The target was a TetR-family transcriptional regulator from Pseudomonadota. Its site spanned several helices and neighboring loops, mixing hydrophobic side chains with charged ones.

Target sequence: MAKAMTRAAADTADSTQPQGRIRRENVERILKAAERVFAEAGFAGATMADIAERAGLPKANLHYYFGTKDDLYRAVLDNILRMWLAPIASFTPDADPAETLTAYVTAKMEASRTRPHASKVFANEILHGGTQVERFLAEDLKSLVDAKAAVIDGWVAAGRMAPVDARQFLFMIWAVTQHYADFDIQIRKVLGRRTLTRQDFAAMTAEVLRMVLRAAGLPEPHVAEPQTAETPIDSAQPIL

The starting binder was a 112-residue nanobody: EVQLVESGGGLVQAGGSLRLSCVASGILLLGFRLAWYRQPPGNERDWVATIKYGKTEYADSVKGRFTVSRDNAKNTLYLQMNSLEPEDTATYYCWDFLGDIWGQGTLVTVSS

Backbone model:
């Protein structure tokens, strides 16, 4: 184990060489396959063999890059968290609240559109107690949220947005944006869709933004209306 | 614009200590595998240490002398280097496994 792990670390040092590109492609392929398998089967039901089959790679490659199933699952969770937490970096004291919230909500909705299996893996982990991310939740996420809540409080104190409970506001944004990934089957059936298209997500993003910005007392950005010309019966009903 | 920027290198006498920093921008340094590598003059990059979700591993040549740590509030990975030896002379790089991102490096020179 120690010798194999040391060799794996040494092999990754050469990222600028031809094998570096192949390594990046293999890691990405394994993570994508693992997200799908963990979303479908859960942690307990997933096997390294199933993930390797989905990735189109030998099972030895999974062990080489990631180690155990437990290690791969943690890497999947960490990869998901990087995707979700990168956009919140734009929350700074000097940033414009409306532009910042618009970019953040848009990025979260885009993540729900493009990475729904990733969202479902994380949601399933949390619903079962979050034991694999307990240290992250209690330390990393708490620290990040405390810092960004202070930024929001500063915007409020400066009169640049309406008062909100900053932590609850962030929780609500997460809940509403991630719903479109985690509960996609419910949304698809209610809307009469086989799939949720890019255009569907544009319309849903516009509605989420409208609600978030109104709650913050901020002007709404211009967003294209949902397309209603093709199917009048499927037109969105007026919201009163 | 994801970047890793190392700092804290310099000239130090054998037996001395340095702490290297790797500051990330455009990405949060969160957990799966973050590592330190070093490139001695005229040689290939060598693995030094890895921090992987609550676990640390070290190359045999630095075990007991070097410690990796992380400060989430500063988005910074550290390498504490104690009991430095002339063979520790190298450019030190931090590396993010998932993003496959390298820093520019910081030079450490250990004199006799």
């Amino acid at each position: 184990m120690a010798k194999a792990m040391t060799r794996a670390a040494a092999d990754t040092a050469d990222s600028t060489q031809p094998q570096g590109r192949i390594r990046r492609e293999n890691v990405e392929r394994i993570l994508k396959a693992a997200e799908r398998v963990f979303a479908e089967a859960g942690f307990a039901g997933a096997t390294m063999a199933d993930i390797a089959e989905r990735a189109g790679l030998p099972k030895a490659n999974l062990h080489y890059y990631f180690g155990t199933k437990d290690d791969l699952y943690r890497a999947v969770l960490d990869n998901i968290l990087r995707m979700w937490l990168a956009p919140i970096a734009s929350f700074t004291p000097d940033a414009d609240p409306a532009e910042t919230l618009t970019a953040y909500v848009t990025a979260k909705m885009e993540a729900s559109r493009t990475r729904p299996h990733a969202s479902k893996v994380f949601a399933n982990e949390i619903l079962h107690g979050g034991t694999q991310v307990e240290r992250f939740l209690a330390e990393d996420l708490k620290s990040l949220v405390d810092a960004k809540a202070a930024v929001i409080d500063g915007w409020v104190a400066a009169g640049r947005m309406a008062p909100v409970d900053a932590r609850q506001f962030l929780f609500m944004i997460w809940a509403v944006t991630q719903h479109y990934a985690d509960f996609d089957i419910q949304i698809r059936k209610v809307l009469g869709r086989r799939t949720l298209t890019r255009q569907d997500f544009a319309a849903m993003t516009a509605e989420v933004l409208r609600m978030v910005l109104r709650a913050a007392g901020l002007p709404e950005p211009h967003v294209a209306e949902p397309q209603t010309a093709e199917t009048p019966i499927d037109s969105a009903q007026p919201i009163l | 614009e994801v970047q890793l920027v190392e700092s804290g290198g310099g000239l130090v006498q054998a037996g001395g200590s340095l702490r290297l920093s790797c500051v990330a921008s455009g990405i949060l340094l969160l957990g799966f595998r973050l590592a330190w590598y070093r490139q001695p003059p005229g040689n290939e990059r060598d693995w030094v240490a890895t921090i992987k979700y609550g676990k640390t591993e070290y190359a045999d040549s630095v075990k007991g002398r070097f410690t990796v740590s992380r400060d989430n509030a500063k988005n910074t990975l550290y390498l504490q280097m104690n009991s430095l030896e002339p063979e520790d002379t190298a450019t030190y790089y931090c590396w993010d496994f998932l993003g496959d991102i390298w820093g520019q490096g910081t030079l450490v020179t250990v004199s006799s």

Every structure and outcome here was computed, and none was measured. Residues are numbered sequentially along each chain, not by an antibody scheme.

Initially, the binder's CDR1 loop placed Leu28 and Leu30 against a hydrophobic patch formed by target Leu81, Leu85 and Phe136. In CDR2, Lys52 formed a salt bridge with target Asp71. CDR3 supplied hydrophobic Phe97 and Leu98, while its Asp96 paired with target Arg82. A script made each variant from the best design so far, the incumbent.

## Variant 1: F97H+G99R

With F97H+G99R, predicted affinity fell far below that of the starting design. Binder Phe97 had rested against target Val27, Tyr65 and Phe66, while Gly99 had grazed target Arg82. The variant could not be placed reliably. A more polar ring, a positive charge near that arginine, or both may have been responsible.

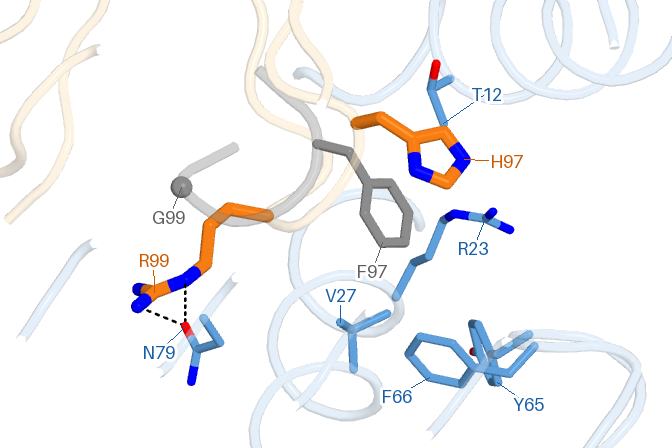
F97H+G99R near target Val27, Tyr65 and Phe66, with old side chains gray, new ones orange and target residues blue. These views use one predicted model apiece and draw its polar contacts as dashes; the description keeps to bonds found in a majority of the models.

## Variant 2: L30I+E57D+G99L

Introduced into the incumbent, L30I+E57D+G99L produced a loss in predicted binding. Binder Ile30 still touched target Leu81 and Phe136 but lacked leucine's backbone hydrogen bond to target Arg82, perhaps because isoleucine branches closer to the backbone. Binder Asp57 and Leu99 made little or no contact, and binder Arg33, Phe97 and Leu98 all shed interactions.

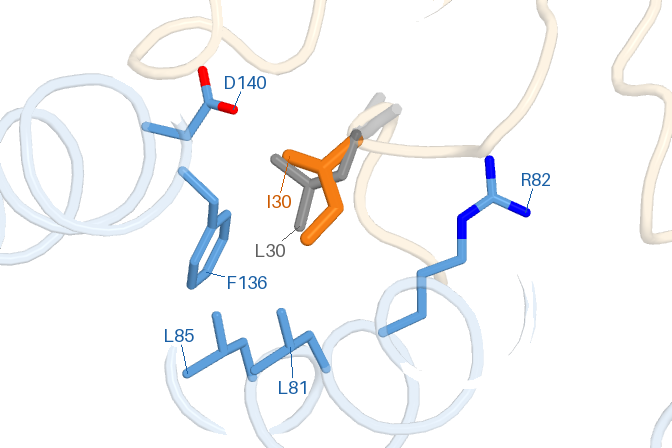
L30I beside target Leu81, Arg82 and Phe136.

## Variant 3: L30F+R33H+G99T

What L30F+R33H+G99T did to modelled binding was improve it greatly, and this became the incumbent. In a shifted pose, binder Phe30 covered target Leu81, Arg82, Leu85, Phe136 and Asp140, and the backbone of binder Gly31 gained a hydrogen bond to that aspartate.

Binder His33 gave up arginine's hydrogen bond to the backbone of target Tyr65, and binder Thr99 stayed peripheral. A broad ring filling the hydrophobic patch was a plausible explanation, although no substitution was tested alone.

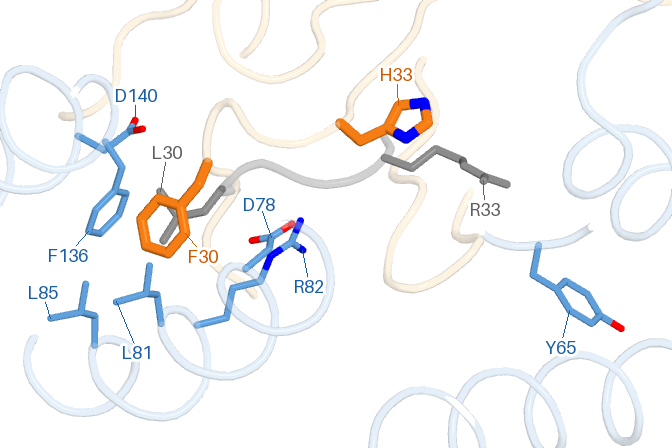
L30F+R33H with target Tyr65, Leu81, Leu85 and Phe136.

## Variant 4: W95T+D100W

Computed affinity was sharply diminished with W95T+D100W. Binder Trp100 reached target Arg23, Val27 and Tyr65 but sacrificed aspartate's salt bridge to Arg23. Binder Trp95 had only brushed target Ala9, and threonine made no lasting contact. That tryptophan might have supported the loop's shape, since binder Phe97 also parted from target Phe66.

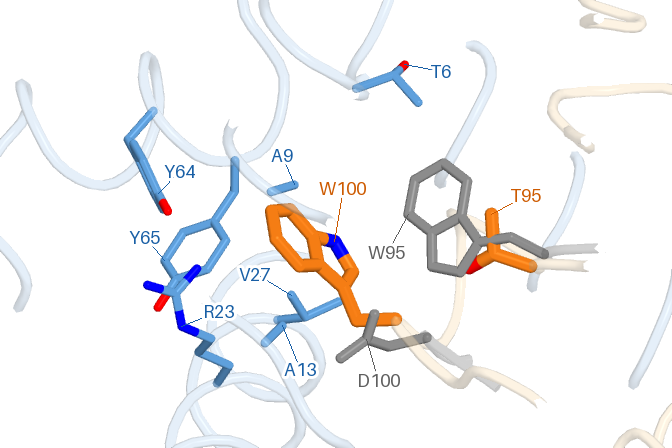
W95T+D100W with target Ala9, Arg23, Val27 and Tyr65.

## Variant 5: Y53E+L98H

Adding Y53E+L98H to the incumbent caused a large loss in predicted binding. Binder Tyr53 had leaned on target Arg74 and hydrogen-bonded to the target backbone from Thr131 to Glu134. Binder Leu98 had nestled among target Asp78, Asn79 and Arg82. No dependable pose emerged, possibly because the more polar replacements could not reproduce those fits.

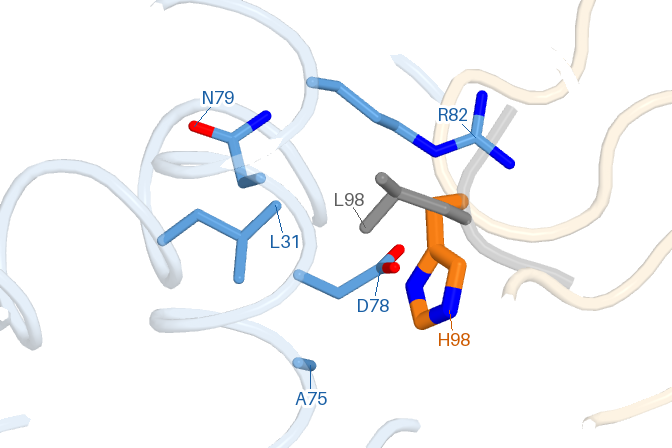
L98H among target Asp78, Asn79 and Arg82.

## Variant 6: I27M+Y53L

The effect of I27M+Y53L was to reduce modelled binding severely. Binder Leu53 found hydrophobic partners in target Leu77, Leu81, Val133 and Phe136, but tyrosine's hydrogen bonds to the target loop were gone. The pose moved, and binder positions 27, 28 and 30 lost interactions with target Arg82. The new contacts apparently could not repay those losses.

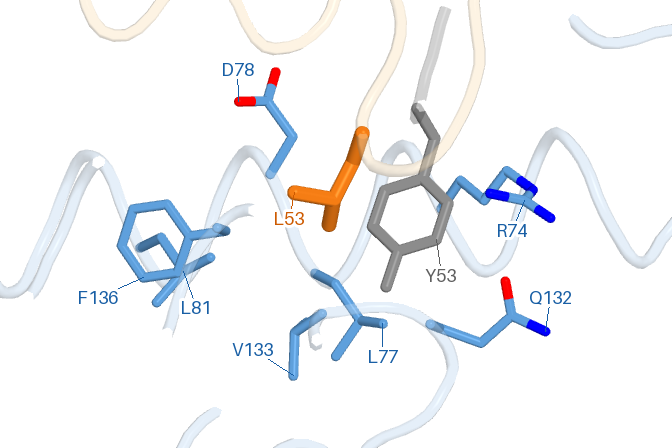
Y53L with target Arg74, Leu77, Val133 and Phe136.

## Variant 7: F32L+L98G

For F32L+L98G, expected affinity stood far below the incumbent's. Binder Phe32 had spanned target Arg74, Asp78, Leu81 and Phe136, with binder Leu98 against the same stretch of helix. The new arrangement was too uncertain to interpret, but both substitutions removed nonpolar bulk, and glycine may also have loosened CDR3.

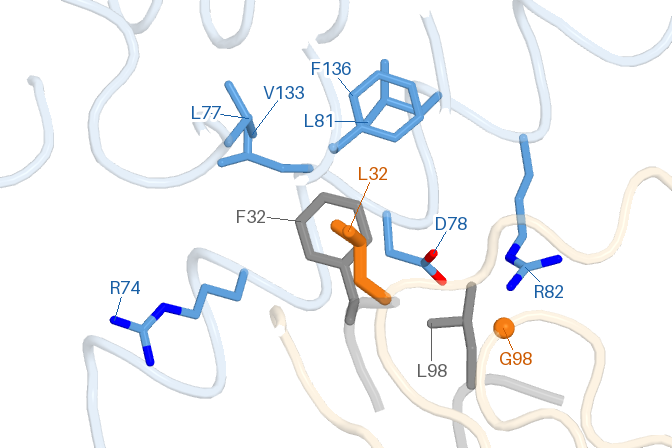
F32L+L98G with target Arg74, Asp78, Leu81 and Arg82.

## Variant 8: I27L+F30N+G54S

Placed in the incumbent, I27L+F30N+G54S brought a steep loss in computed binding. Binder Ile27 had touched target Arg82, and binder Gly54 had skimmed target Arg135. With no trustworthy pose, the cause remained open, but the leading suspect was small, polar asparagine replacing binder Phe30 over the hydrophobic patch.

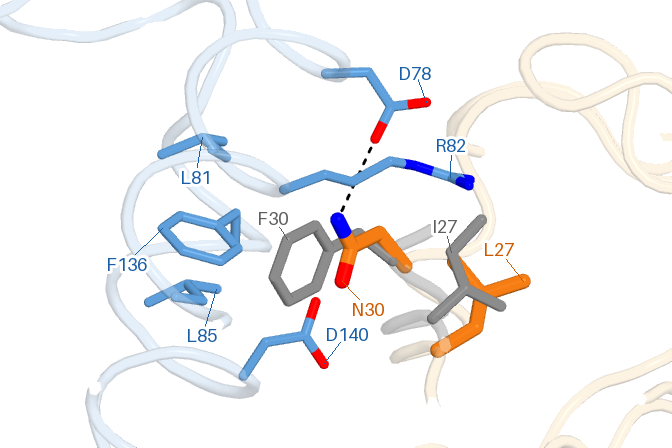
I27L+F30N with target Leu81, Arg82, Leu85 and Phe136.

## Variant 9: G54F+D100Q

What G54F+D100Q did was strengthen predicted binding, and both substitutions were carried forward. Where glycine had offered almost nothing, binder Phe54 lay against target Arg135, Phe136 and Asp140. Binder Gln100 exchanged the salt bridge with target Arg23 for a hydrogen bond and also reached target Arg24 and Val27.

The added surface seemingly outweighed the contacts lost by binder Ile27 and Gly31. A negative charge at position 100 was dispensable, at least in this combination.

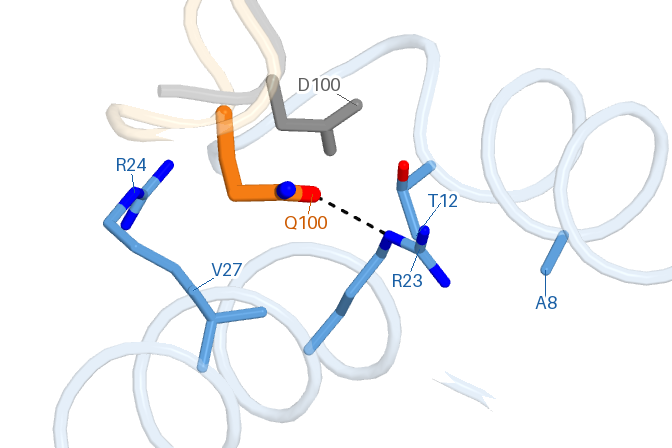
D100Q beside target Arg23, Arg24 and Val27.

## Variant 10: F32N+Y53Q+F97L

Modelled affinity dropped heavily with F32N+Y53Q+F97L. The binder lost the rings that had met target Leu81 and Phe136 (position 32), Arg74 and Gln132 (position 53), and Phe66 (position 97). No credible complex was predicted, suggesting that smaller side chains could not collectively replace those flat surfaces.

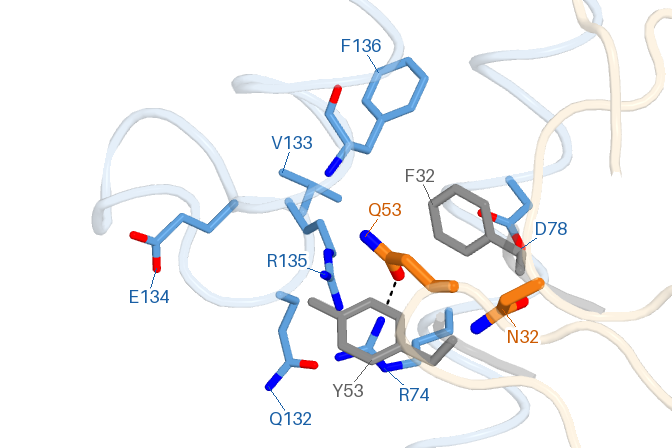
F32N+Y53Q with target Arg74, Gln132 and Phe136.

## Variant 11: L34K+L98D

Introducing L34K+L98D produced a major loss in predicted binding. Binder Leu98 had contacted target Leu31, Asp78, Asn79 and Arg82; in a different pose, aspartate merely grazed that arginine. Repulsion from target Asp78 could have contributed. Binder Lys34 made no stable contact and, at a position that usually faces a nanobody's core, may have disturbed the fold.

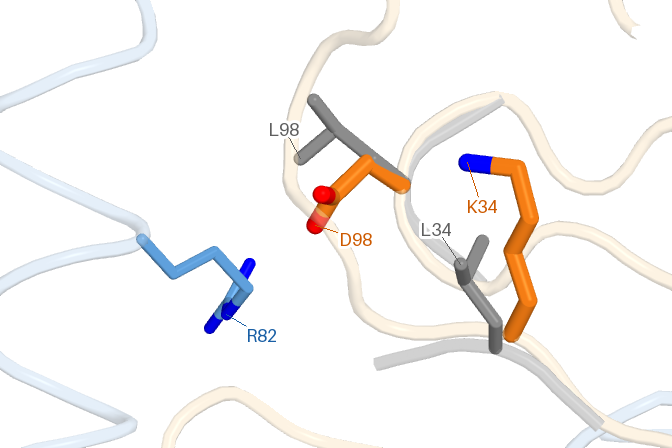
L34K+L98D near target Arg82, with the old binder superimposed on the new pose.

## Variant 12: L28Y+F54Y

The effect of L28Y+F54Y was to improve computed binding, making this the incumbent. Binder Tyr28 kept the backbone hydrogen bond to target Arg82 and extended from target Leu85 to Ala86 and Leu144. Binder Tyr54 preserved phenylalanine's contacts, added target Glu139 and hydrogen-bonded to target Asp140.

Wider coverage, a hydroxyl suited to an acidic neighbor, or both could have helped, even though binder Tyr53 lost its bond to the backbone of target Thr131.

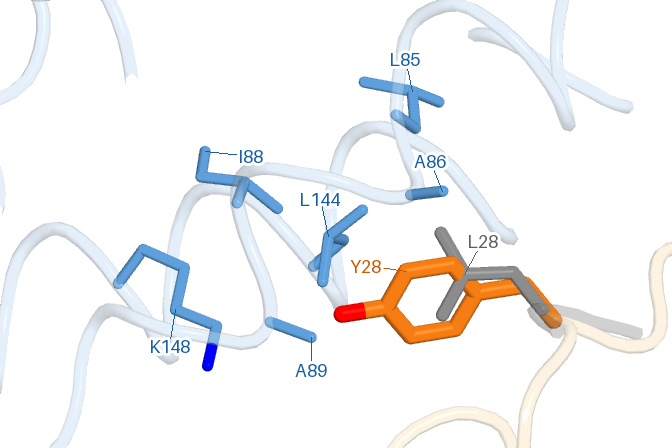
L28Y with target Leu85, Ala86 and Leu144.

## Variant 13: F32L+F97G+I101L

With F32L+F97G+I101L, predicted affinity was greatly diminished. Binder Leu32 retained only target Asp78, losing Arg74, Leu81 and Phe136, and binder Gly97 no longer reached target Phe66. A new contact between binder Leu101 and target Arg24 seemed poor compensation for the missing rings.

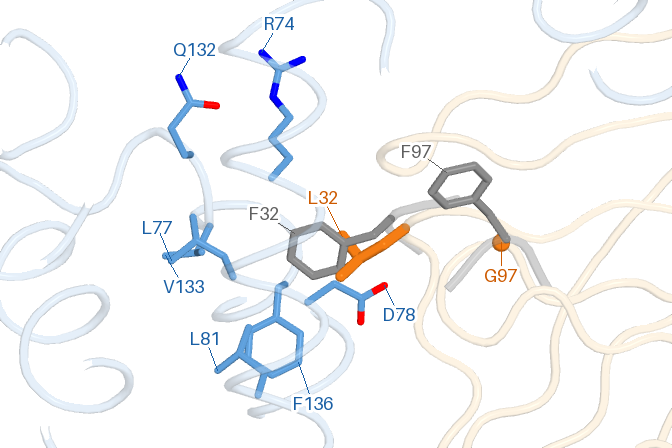
F32L+F97G with target Arg74, Asp78, Leu81 and Phe136.

## Variant 14: Y54G+F97T+L98K

Built into the incumbent, Y54G+F97T+L98K led to a large loss in expected binding. It removed binder Tyr54's hydrogen bond to target Asp140, took away the ring facing target Phe66, and put a charge where leucine had met target Leu31 and Arg82. The binder's placement was unresolved, and any of these changes might have mattered.

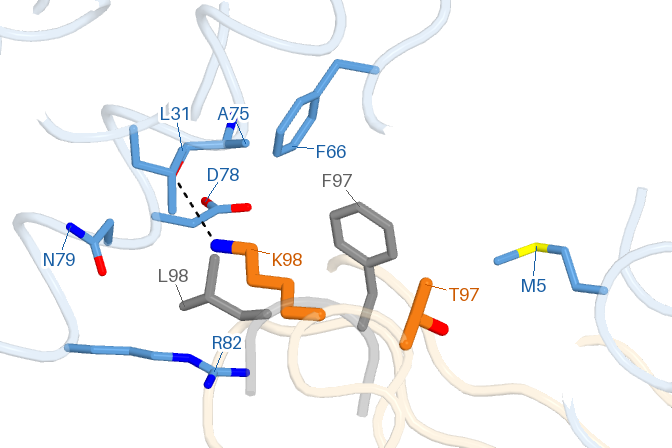
F97T+L98K with target Leu31, Phe66 and Arg82.

## Variant 15: E57Q+L98R

What E57Q+L98R did to modelled binding was reduce it drastically. Glutamine removed the charge behind binder Glu57's salt bridge with target Lys3. Arginine at binder position 98 was probably too long and polar for the space beside target Leu31 and Ala75, and risked repelling target Arg82, though there was no reliable pose to confirm this.

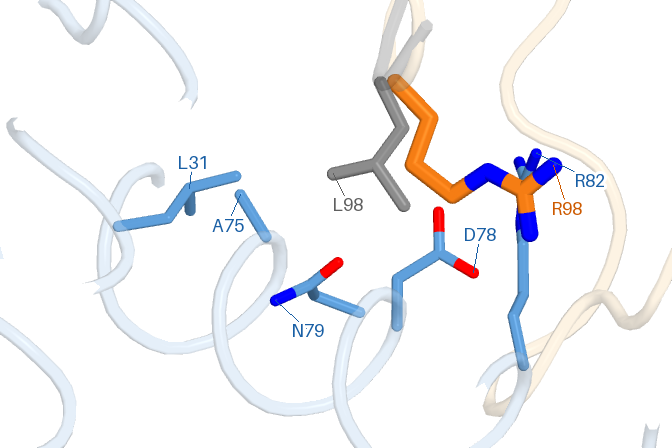
L98R among target Leu31, Ala75 and Arg82, with the variant superimposed on the earlier design's pose.

## What the target favored

The best design was variant 12, whose predicted binding far exceeded that of the start. It carried L28Y+L30F+R33H+G54Y+G99T+D100Q, and its interface was modelled with confidence.

Final sequence: EVQLVESGGGLVQAGGSLRLSCVASGIYLFGFHLAWYRQPPGNERDWVATIKYYKTEYADSVKGRFTVSRDNAKNTLYLQMNSLEPEDTATYYCWDFLTQIWGQGTLVTVSS

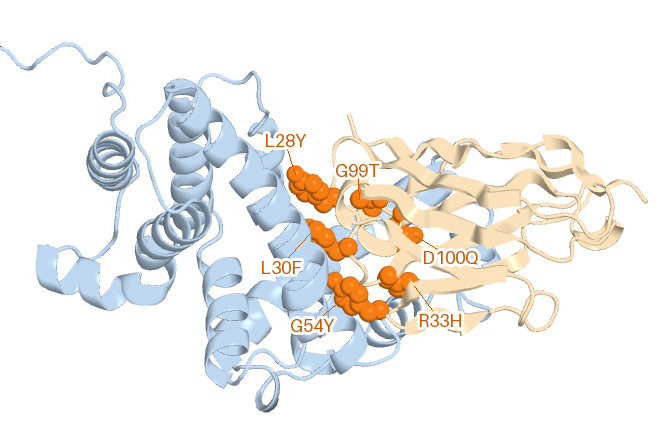
The final complex, with the target pale blue, the binder pale orange and side chains that differ from the start as orange spheres.

The predictions favored aromatic binder residues across the target's hydrophobic patch: Tyr28 by target Leu85 and Leu144, and Phe30 and Phe32 over target Leu81 and Phe136. In CDR2 they favored rings that could also hydrogen-bond, with Tyr53 addressing the backbone of target Gln132 to Arg135 and Tyr54 engaging target Asp140. In CDR3, they favored keeping Phe97 against target Phe66 and nonpolar Leu98 beside target Leu31 and Ala75, while accepting neutral Gln100. Salt bridges from binder Lys52, Glu57, Arg70 and Asp96 to target Asp71, Lys3, Asp140 and Arg82, respectively, complemented this packing.

The changes to avoid were a small polar residue at binder position 30, loss of the rings at 32, 53 or 97, histidine at 97, and glycine or a polar or charged side chain at 98. Because substitutions always came in groups, these preferences were inferences, best supported at 32, 53, 97 and 98, where every variant that replaced the original residue was predicted to bind far worse.